# Substitutions in a minibinder against a bacterial DUF3303 domain-containing protein

Target sequence: MKYIISWTVPQSTFNAAVARFLETGGAPPKGVTMLGRWHGMDSRGFAVSESTDAKAMYEWVAQWADVLQLTVTPCVEDADAGAVMASLPRR

Starting binder sequence: DRKLLESQESHAENLQKSPMSREQKIFQFKILAVALQKAIKSPKYAPYKPEREALYRKVKRILKELES

This is the structural model for those sequences.
Amino acid sequence: MKYIISWTVPQSTFNAAVARFLETGGAPPKGVTMLGRWHGMDSRGFAVSESTDAKAMYEWVAQWADVLQLTVTPCVEDADAGAVMASLPRR
Amino acid sequence: DRKLLESQESHAENLQKSPMSREQKIFQFKILAVALQKAIKSPKYAPYKPEREALYRKVKRILKELES
Repeated sequence: MKYIISWTVPQSTFNAAVARFLETGGAPPKGVTMLGRWHGMDSRGFAVSESTDAKAMYEWVAQWADVLQLTVTPCVEDADAGAVMASLPRR
Repeated sequence: DRKLLESQESHAENLQKSPMSREQKIFQFKILAVALQKAIKSPKYAPYKPEREALYRKVKRILKELES
């Protein structure tokens, strides 16, 4: 399953978040594959990841929850979304 | 600690297999290399220093191949 991760970096925790990123490389836990990561110029960040282990995804969120405000959105692929949409009643 | 090293090992393996562009991979491995070098020099991570050094050498080798 793919996940869209977004976060904001509060001003009060900015230095701590930077230090941890530099210390760890922002490496996700075992069981999570990062497919891309982007740093917004407005103190937000975005990543796409893939995992079959929801506990590993929660572990990643928990590791950063003290210094980031994170949102994690589980996603379906276009094929599955398309199949669901095609099955909907017509109006 | 050992969990961070395991995360970094897993991340390096996933990056090698990734469909990311060559330039994106180079950037991600450079970030990882900086983190490993900092951890190697830190007493906080001393118990696994040989393993961190081994991973650092692997990352540097991968970077050399990607940049060649």

All structures and binding changes were computed rather than measured, with each outcome reflecting how a structure prediction model scored the variant's interface.

## The first helix and its neighbours on the second

The binder substitution Glu6Asp was predicted to be neutral, so the starting sequence remained the template, the best design so far on which each new one was built. Neither acidic side chain made steady contact with the target from this position in the first helix. Binder Asn14 gained a hydrogen bond to the backbone of target Val32, without evident benefit.

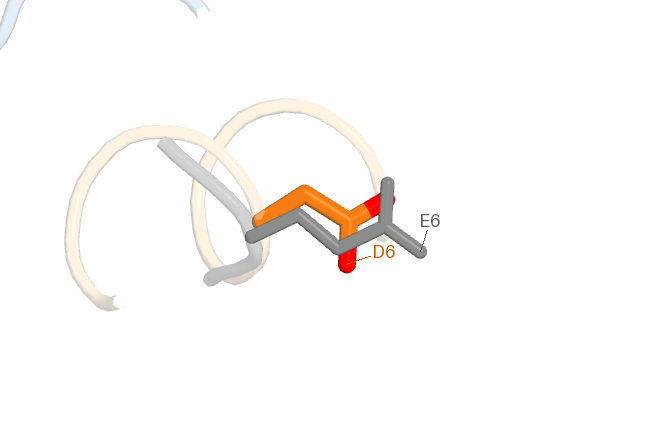
Glu6Asp is shown with the old side chain in gray and the new in orange; target residues, blue in the close-ups, are too distant to appear here. In every panel, a dashed line is a polar contact in that particular model; the description keeps to bonds found in a majority of the models.

Leu4Glu/Gln8Val came out far behind the template in the prediction. Binder Leu4 had rested against target Thr24, while binder Gln8 hydrogen-bonded to that residue's backbone. The variant could not be placed confidently on the target. A charge at a packing position and the loss of a hydrogen-bonding amide may both have contributed.

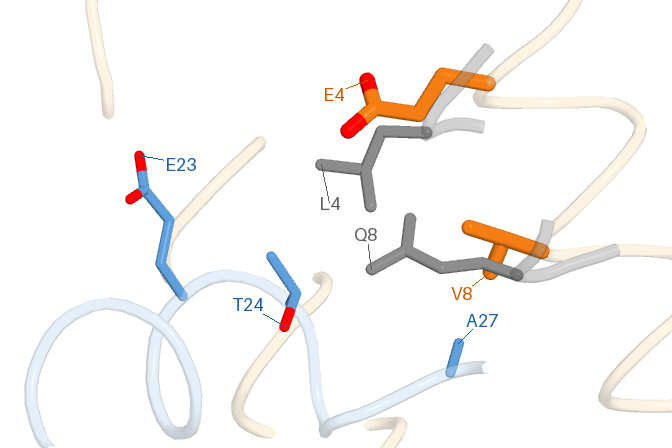
Leu4Glu/Gln8Val is laid onto the template's pose beside target Glu23, Thr24 and Ala27.

Ser7Phe/Ala35His was predicted to be strongly deleterious. Binder Ser7 had only grazed the target loop from Ala27 to Lys30, and Ala35, on the binder's second helix, had lain against target Thr24. No reliable binding arrangement emerged, possibly because one or both rings needed more room than these small residues occupied.

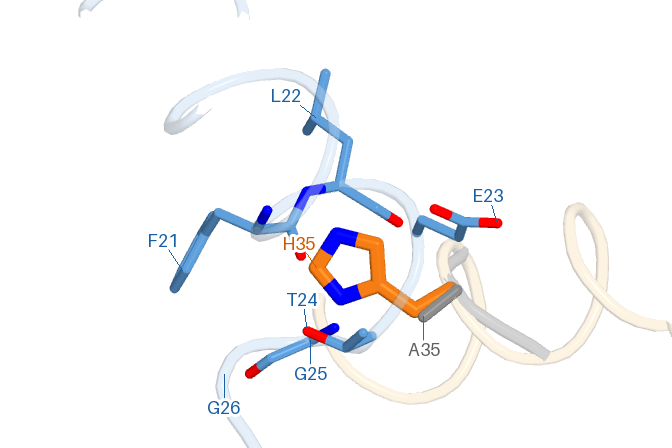
Ala35His is laid onto the template's pose beside target residues Phe21 to Gly26.

Predicted binding was reduced by Ser7Tyr/Ile31Val. Binder Ile31, on the second helix, had packed against target Phe21 and Gly25, and the variant's placement was uncertain. The shorter valine may have covered that patch less well, or tyrosine may have crowded the target loop.

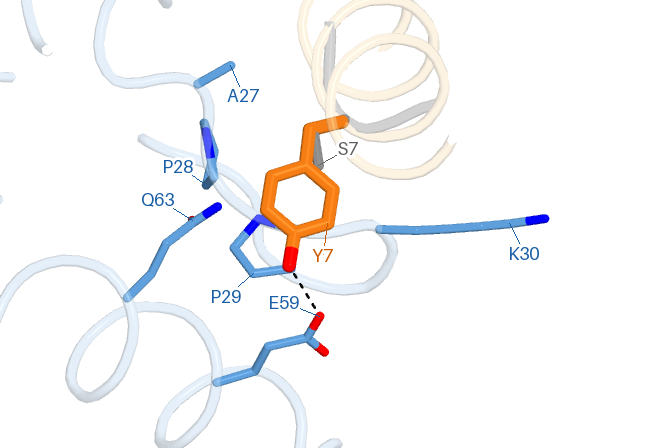
Ser7Tyr is shown with target Ala27 to Lys30, Glu59 and Gln63.

His11Asn/Ile31Ala was inferior by the score. The ring of binder His11 had contacted target Ala27, Pro28 and Met34, so the pair shrank side chains at two largely nonpolar patches. Lost packing was a plausible cause, although the model gave no dependable complex in which to check it.

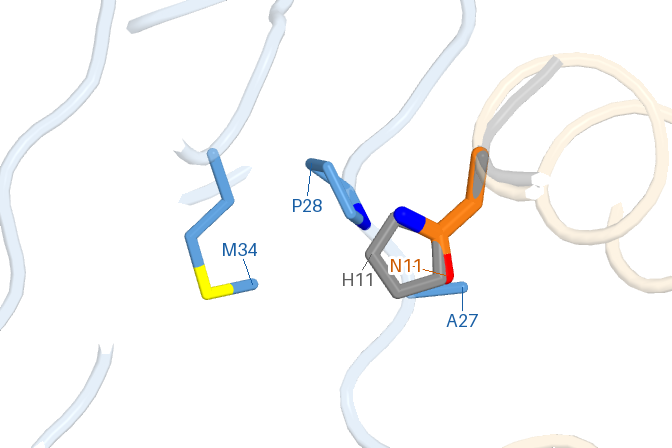
His11Asn is shown with target Ala27, Pro28 and Met34.

## Around target Met34 and Arg37

Gln28Glu improved predicted binding and was carried forward in a new template. On the binder's second helix, Gln28 had formed a hydrogen bond with target Arg37. Glutamate formed a salt bridge with the same arginine and also packed against target Met34. Because the two side chains are nearly identical in shape, the gain probably came from placing a negative charge opposite a positive one.

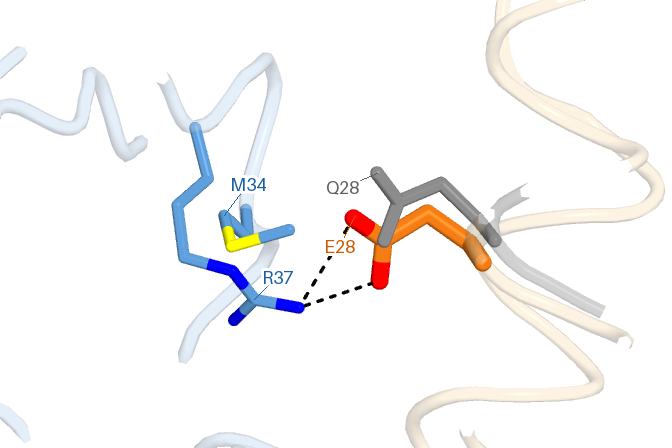
Gln28Glu is shown with target Met34 and Arg37.

The predicted effect of Gln8Asn/His11Trp was strongly negative, and the binder's position on the target became uncertain. Asparagine kept the amide of Gln8 but may have been too short to reach the backbone of target Thr24. Tryptophan may have been too large for the histidine's site at target Ala27, Pro28 and Met34.

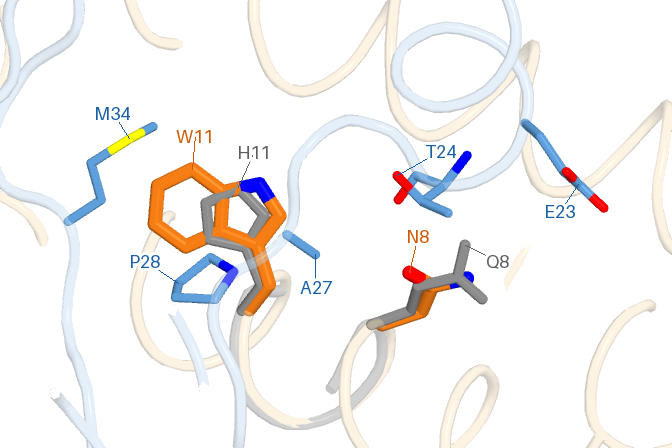
Gln8Asn/His11Trp is shown with target Glu23, Thr24, Ala27, Pro28 and Met34.

## The target helix from Phe21 to Thr24

Leu4Val came out behind in the prediction. Valine still touched target Thr24, but binder Tyr45 lost its hydrogen bond to target Glu23, and binder Ala35 gained contact with that glutamate. These distant changes suggested that the shorter, beta-branched residue altered how the binder was seated.

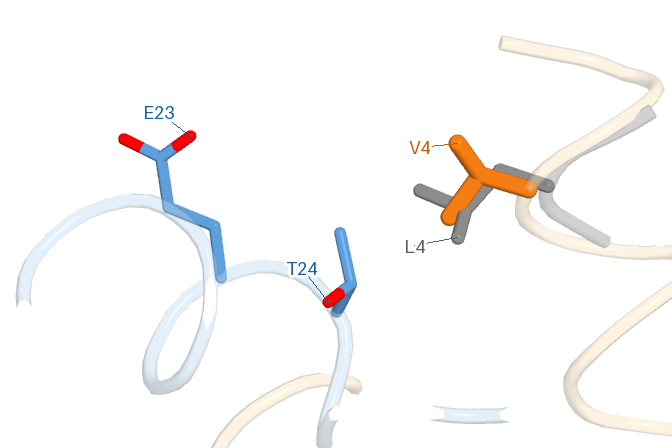
Leu4Val is shown with target Glu23 and Thr24.

Lys44Asn/Tyr45His left predicted binding essentially unchanged and was not retained. Both binder loop residues had engaged target Glu23, Lys44 through a salt bridge and Tyr45 through a hydrogen bond and packing. Neither replacement kept a steady contact, while binder Ala35 came to lie against Glu23. The loop's interactions thus appeared dispensable, as polar contacts can be when water competes for them.

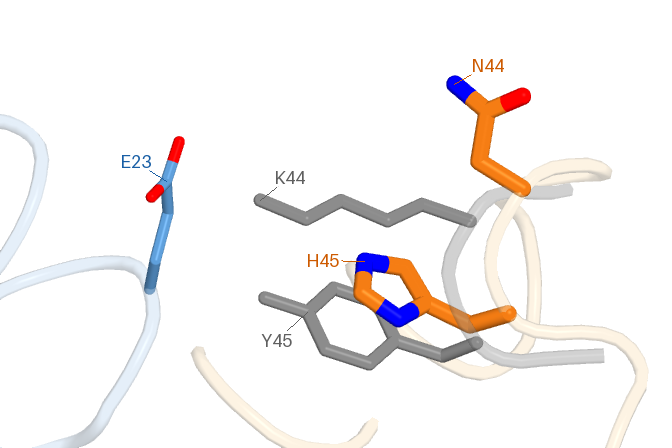
Lys44Asn/Tyr45His is shown with target Glu23.

Phe27Ala/Ile31Leu was superior by the score, and both substitutions joined Glu28 in the template. Binder position 27 had no steady target contact before or after. Leu31 kept the contact with target Phe21 but lost that with Gly25, so the contacts alone did not explain the gain. Leucine may have fitted the aromatic ring better, and both new residues favor helices, but neither was tested alone.

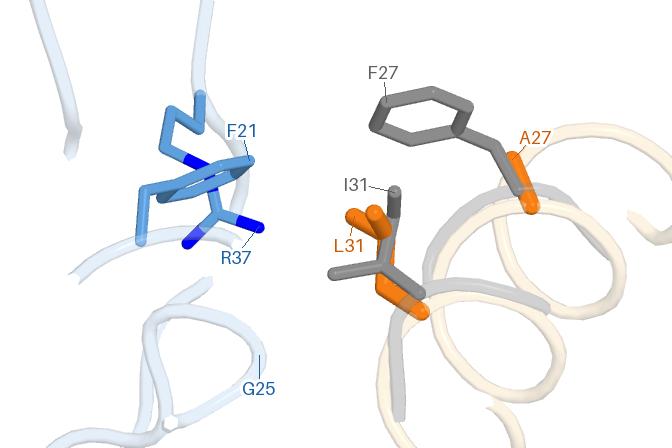
Phe27Ala/Ile31Leu is shown with target Phe21, Gly25 and Arg37.

With Leu4Asn/Ala35Arg, predicted binding was greatly reduced. Both original binder residues had presented nonpolar surfaces to target Thr24, and the model found no convincing placement once they were replaced. A polar amide, a long charged side chain, or both presumably disrupted this close packing.

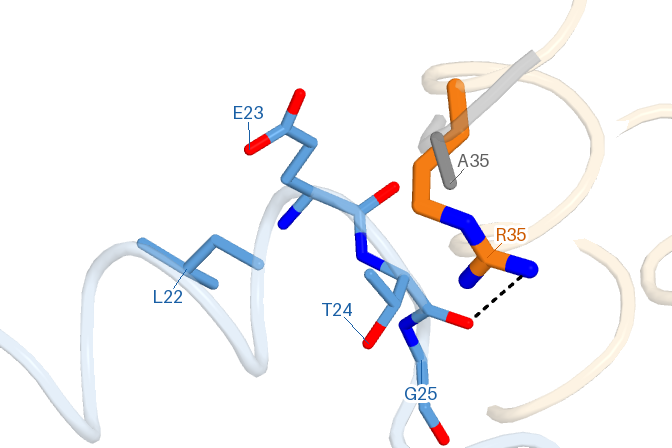
Ala35Arg is shown with target Leu22, Glu23, Thr24 and Gly25.

## The target loop and adjoining Thr24

Ser7Val/Leu32Thr was far inferior by the score. Binder Val7 packed against target Ala27 and Pro29, where serine had made only light contact, but Thr32 lost the slight contact of binder Leu32 with target Thr24 and Ala27. The hydrogen bond from binder Gln8 to Thr24 also disappeared, as did packing between binder Met20 and target Met34. Closer contact at one point seemed to accompany a poorer fit overall.

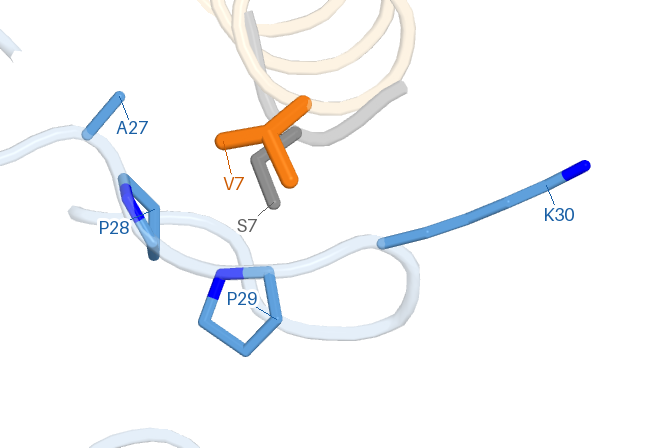
Ser7Val is shown with target Ala27, Pro28, Pro29 and Lys30.

Gln8Leu was predicted to be neutral, and the template stayed as it was. Leucine could not keep the hydrogen bond to the backbone of target Thr24 and only brushed that residue and Ala27, while binder Lys38 gained packing against target Leu22. Either the hydrogen bond mattered little or the new contact offset its loss.

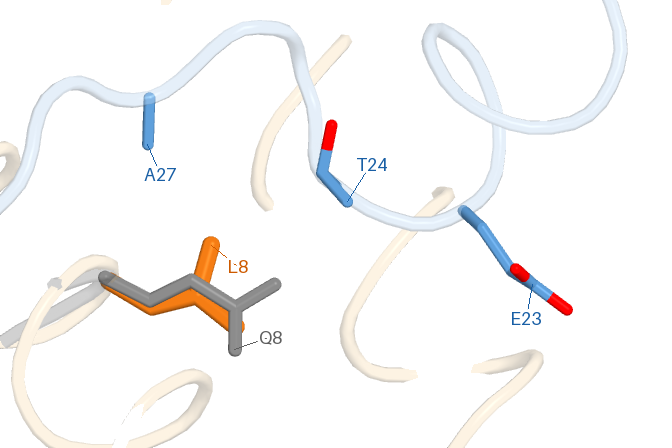
Gln8Leu is shown with target Glu23, Thr24 and Ala27.

Ser7Phe/Lys44Tyr fell far behind in the prediction and yielded no trustworthy complex. The salt bridge from binder Lys44 to target Glu23 had earlier been removed without penalty, which made crowding of the target loop by Phe7 the likelier cause. An effect of the new tyrosine could not be excluded.

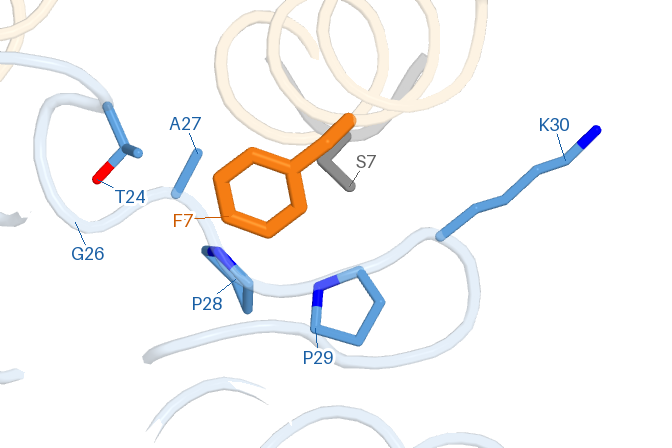
Ser7Phe is laid onto the template's pose beside target Thr24 and Gly26 to Lys30.

## The margins of the interface

Lys38Trp had a strongly negative predicted effect. This lysine on the binder's second helix made no steady target contact in the template, yet its replacement left the binding arrangement unresolved. It had reached target Leu22 in the Gln8Leu design, so a rigid indole may have obstructed a space that a flexible chain could fit.

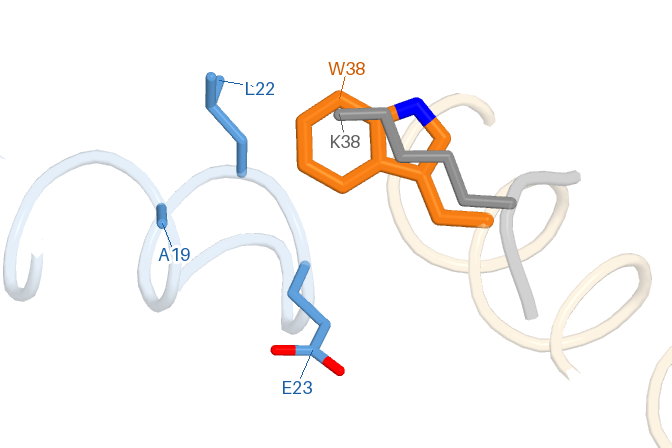
Lys38Trp is laid onto the template's pose beside target Ala19, Leu22 and Glu23.

Lys3Arg/Leu32Pro was predicted to be highly deleterious. Binder Arg3 turned a marginal contact with target Glu59 into a salt bridge, and binder Ser7, Leu31 and Lys38 gained packing against target Ala27, Gly25 and Leu22, respectively. However, binder Pro32 made no steady contact, Gln8 lost its hydrogen bond, and Met20 parted from target Met34 and Leu35. Proline, which lacks a backbone amide hydrogen, probably distorted the second helix enough to outweigh the new contacts.

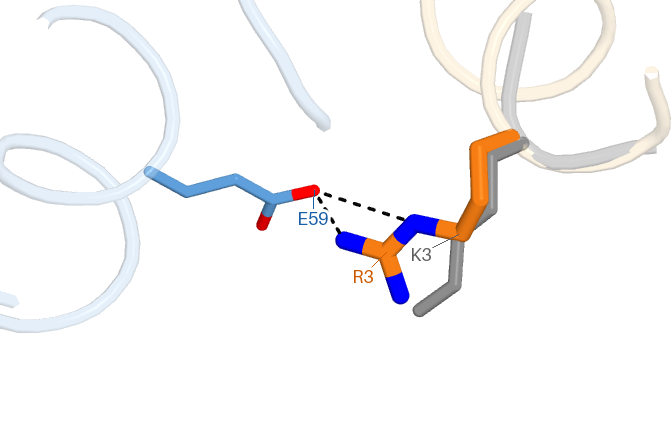
Lys3Arg is shown with target Glu59.

Gln8Leu/Arg52His came out ahead in the prediction and became the template. Leu8 again gave up the hydrogen bond for light contact with target Thr24 and Ala27, and position 52, on the binder's third helix, had no steady target contact in either form. Binder Glu6 gained packing against target Lys30, and binder Lys38 against target Leu22 and Glu23, while binder Lys44 and Tyr45 released Glu23. Since Gln8Leu alone had been neutral on the same template, Arg52His made the difference, at least alongside Leu8. It presumably acted indirectly, perhaps by adjusting how the helices sat together.

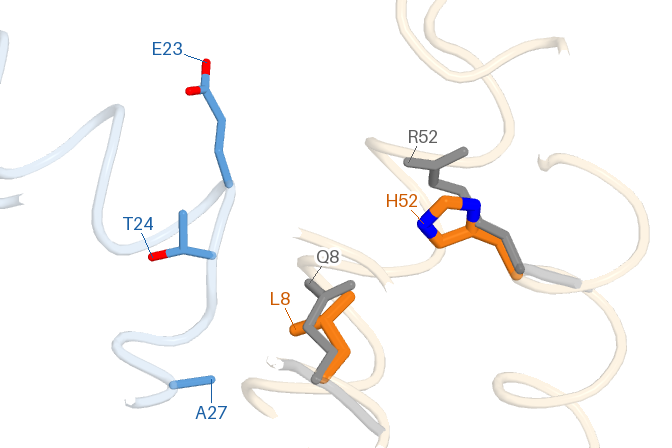
Gln8Leu/Arg52His is shown with target Glu23, Thr24 and Ala27.

## The interface as a whole

The best design carried Gln8Leu/Phe27Ala/Gln28Glu/Ile31Leu/Arg52His. It was far superior to the starting binder by the score, and its interface was predicted with confidence.

Final binder sequence: DRKLLESLESHAENLQKSPMSREQKIAEFKLLAVALQKAIKSPKYAPYKPEHEALYRKVKRILKELES

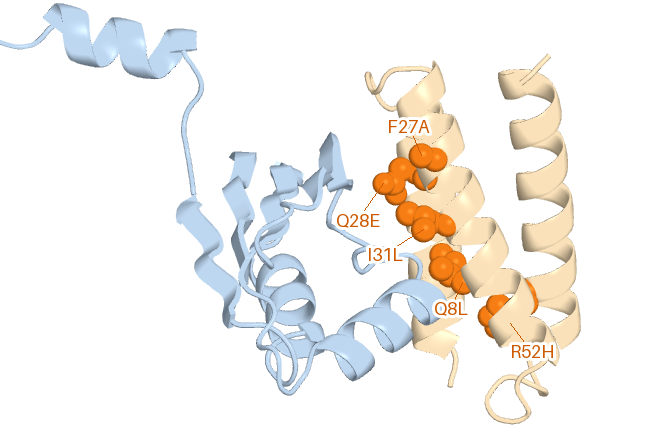
The final complex is shown with the target in pale blue, the binder in pale orange and the side chains that differ from the start as orange spheres.

The predictions favored a binder that combined an acidic residue at position 28, opposite target Arg37, with closely fitted packing. Along the target helix, binder Leu31 met Phe21, Leu4 and the small Ala35 met Thr24, and the flexible Lys38 lay against Leu22 and Glu23. Further along the target, binder His11 covered Ala27, Pro28 and Met34, and binder Glu6 and Ser10 touched Lys30. Binder Asn14 hydrogen-bonded to target Thr33 and binder Met20 packed against target Met34 and Leu35, although neither position was varied. The polar contacts of binder positions 8, 44 and 45 appeared dispensable.

Single substitutions argued against valine at binder position 4 and tryptophan at 38. Paired substitutions argued, less conclusively, against enlarging Ser7 or Ala35, making position 4 polar, replacing His11, shortening residue 31, or putting threonine or proline at 32. Overall, the predictions favored preserving the fit of both contacting helices over adding an isolated contact.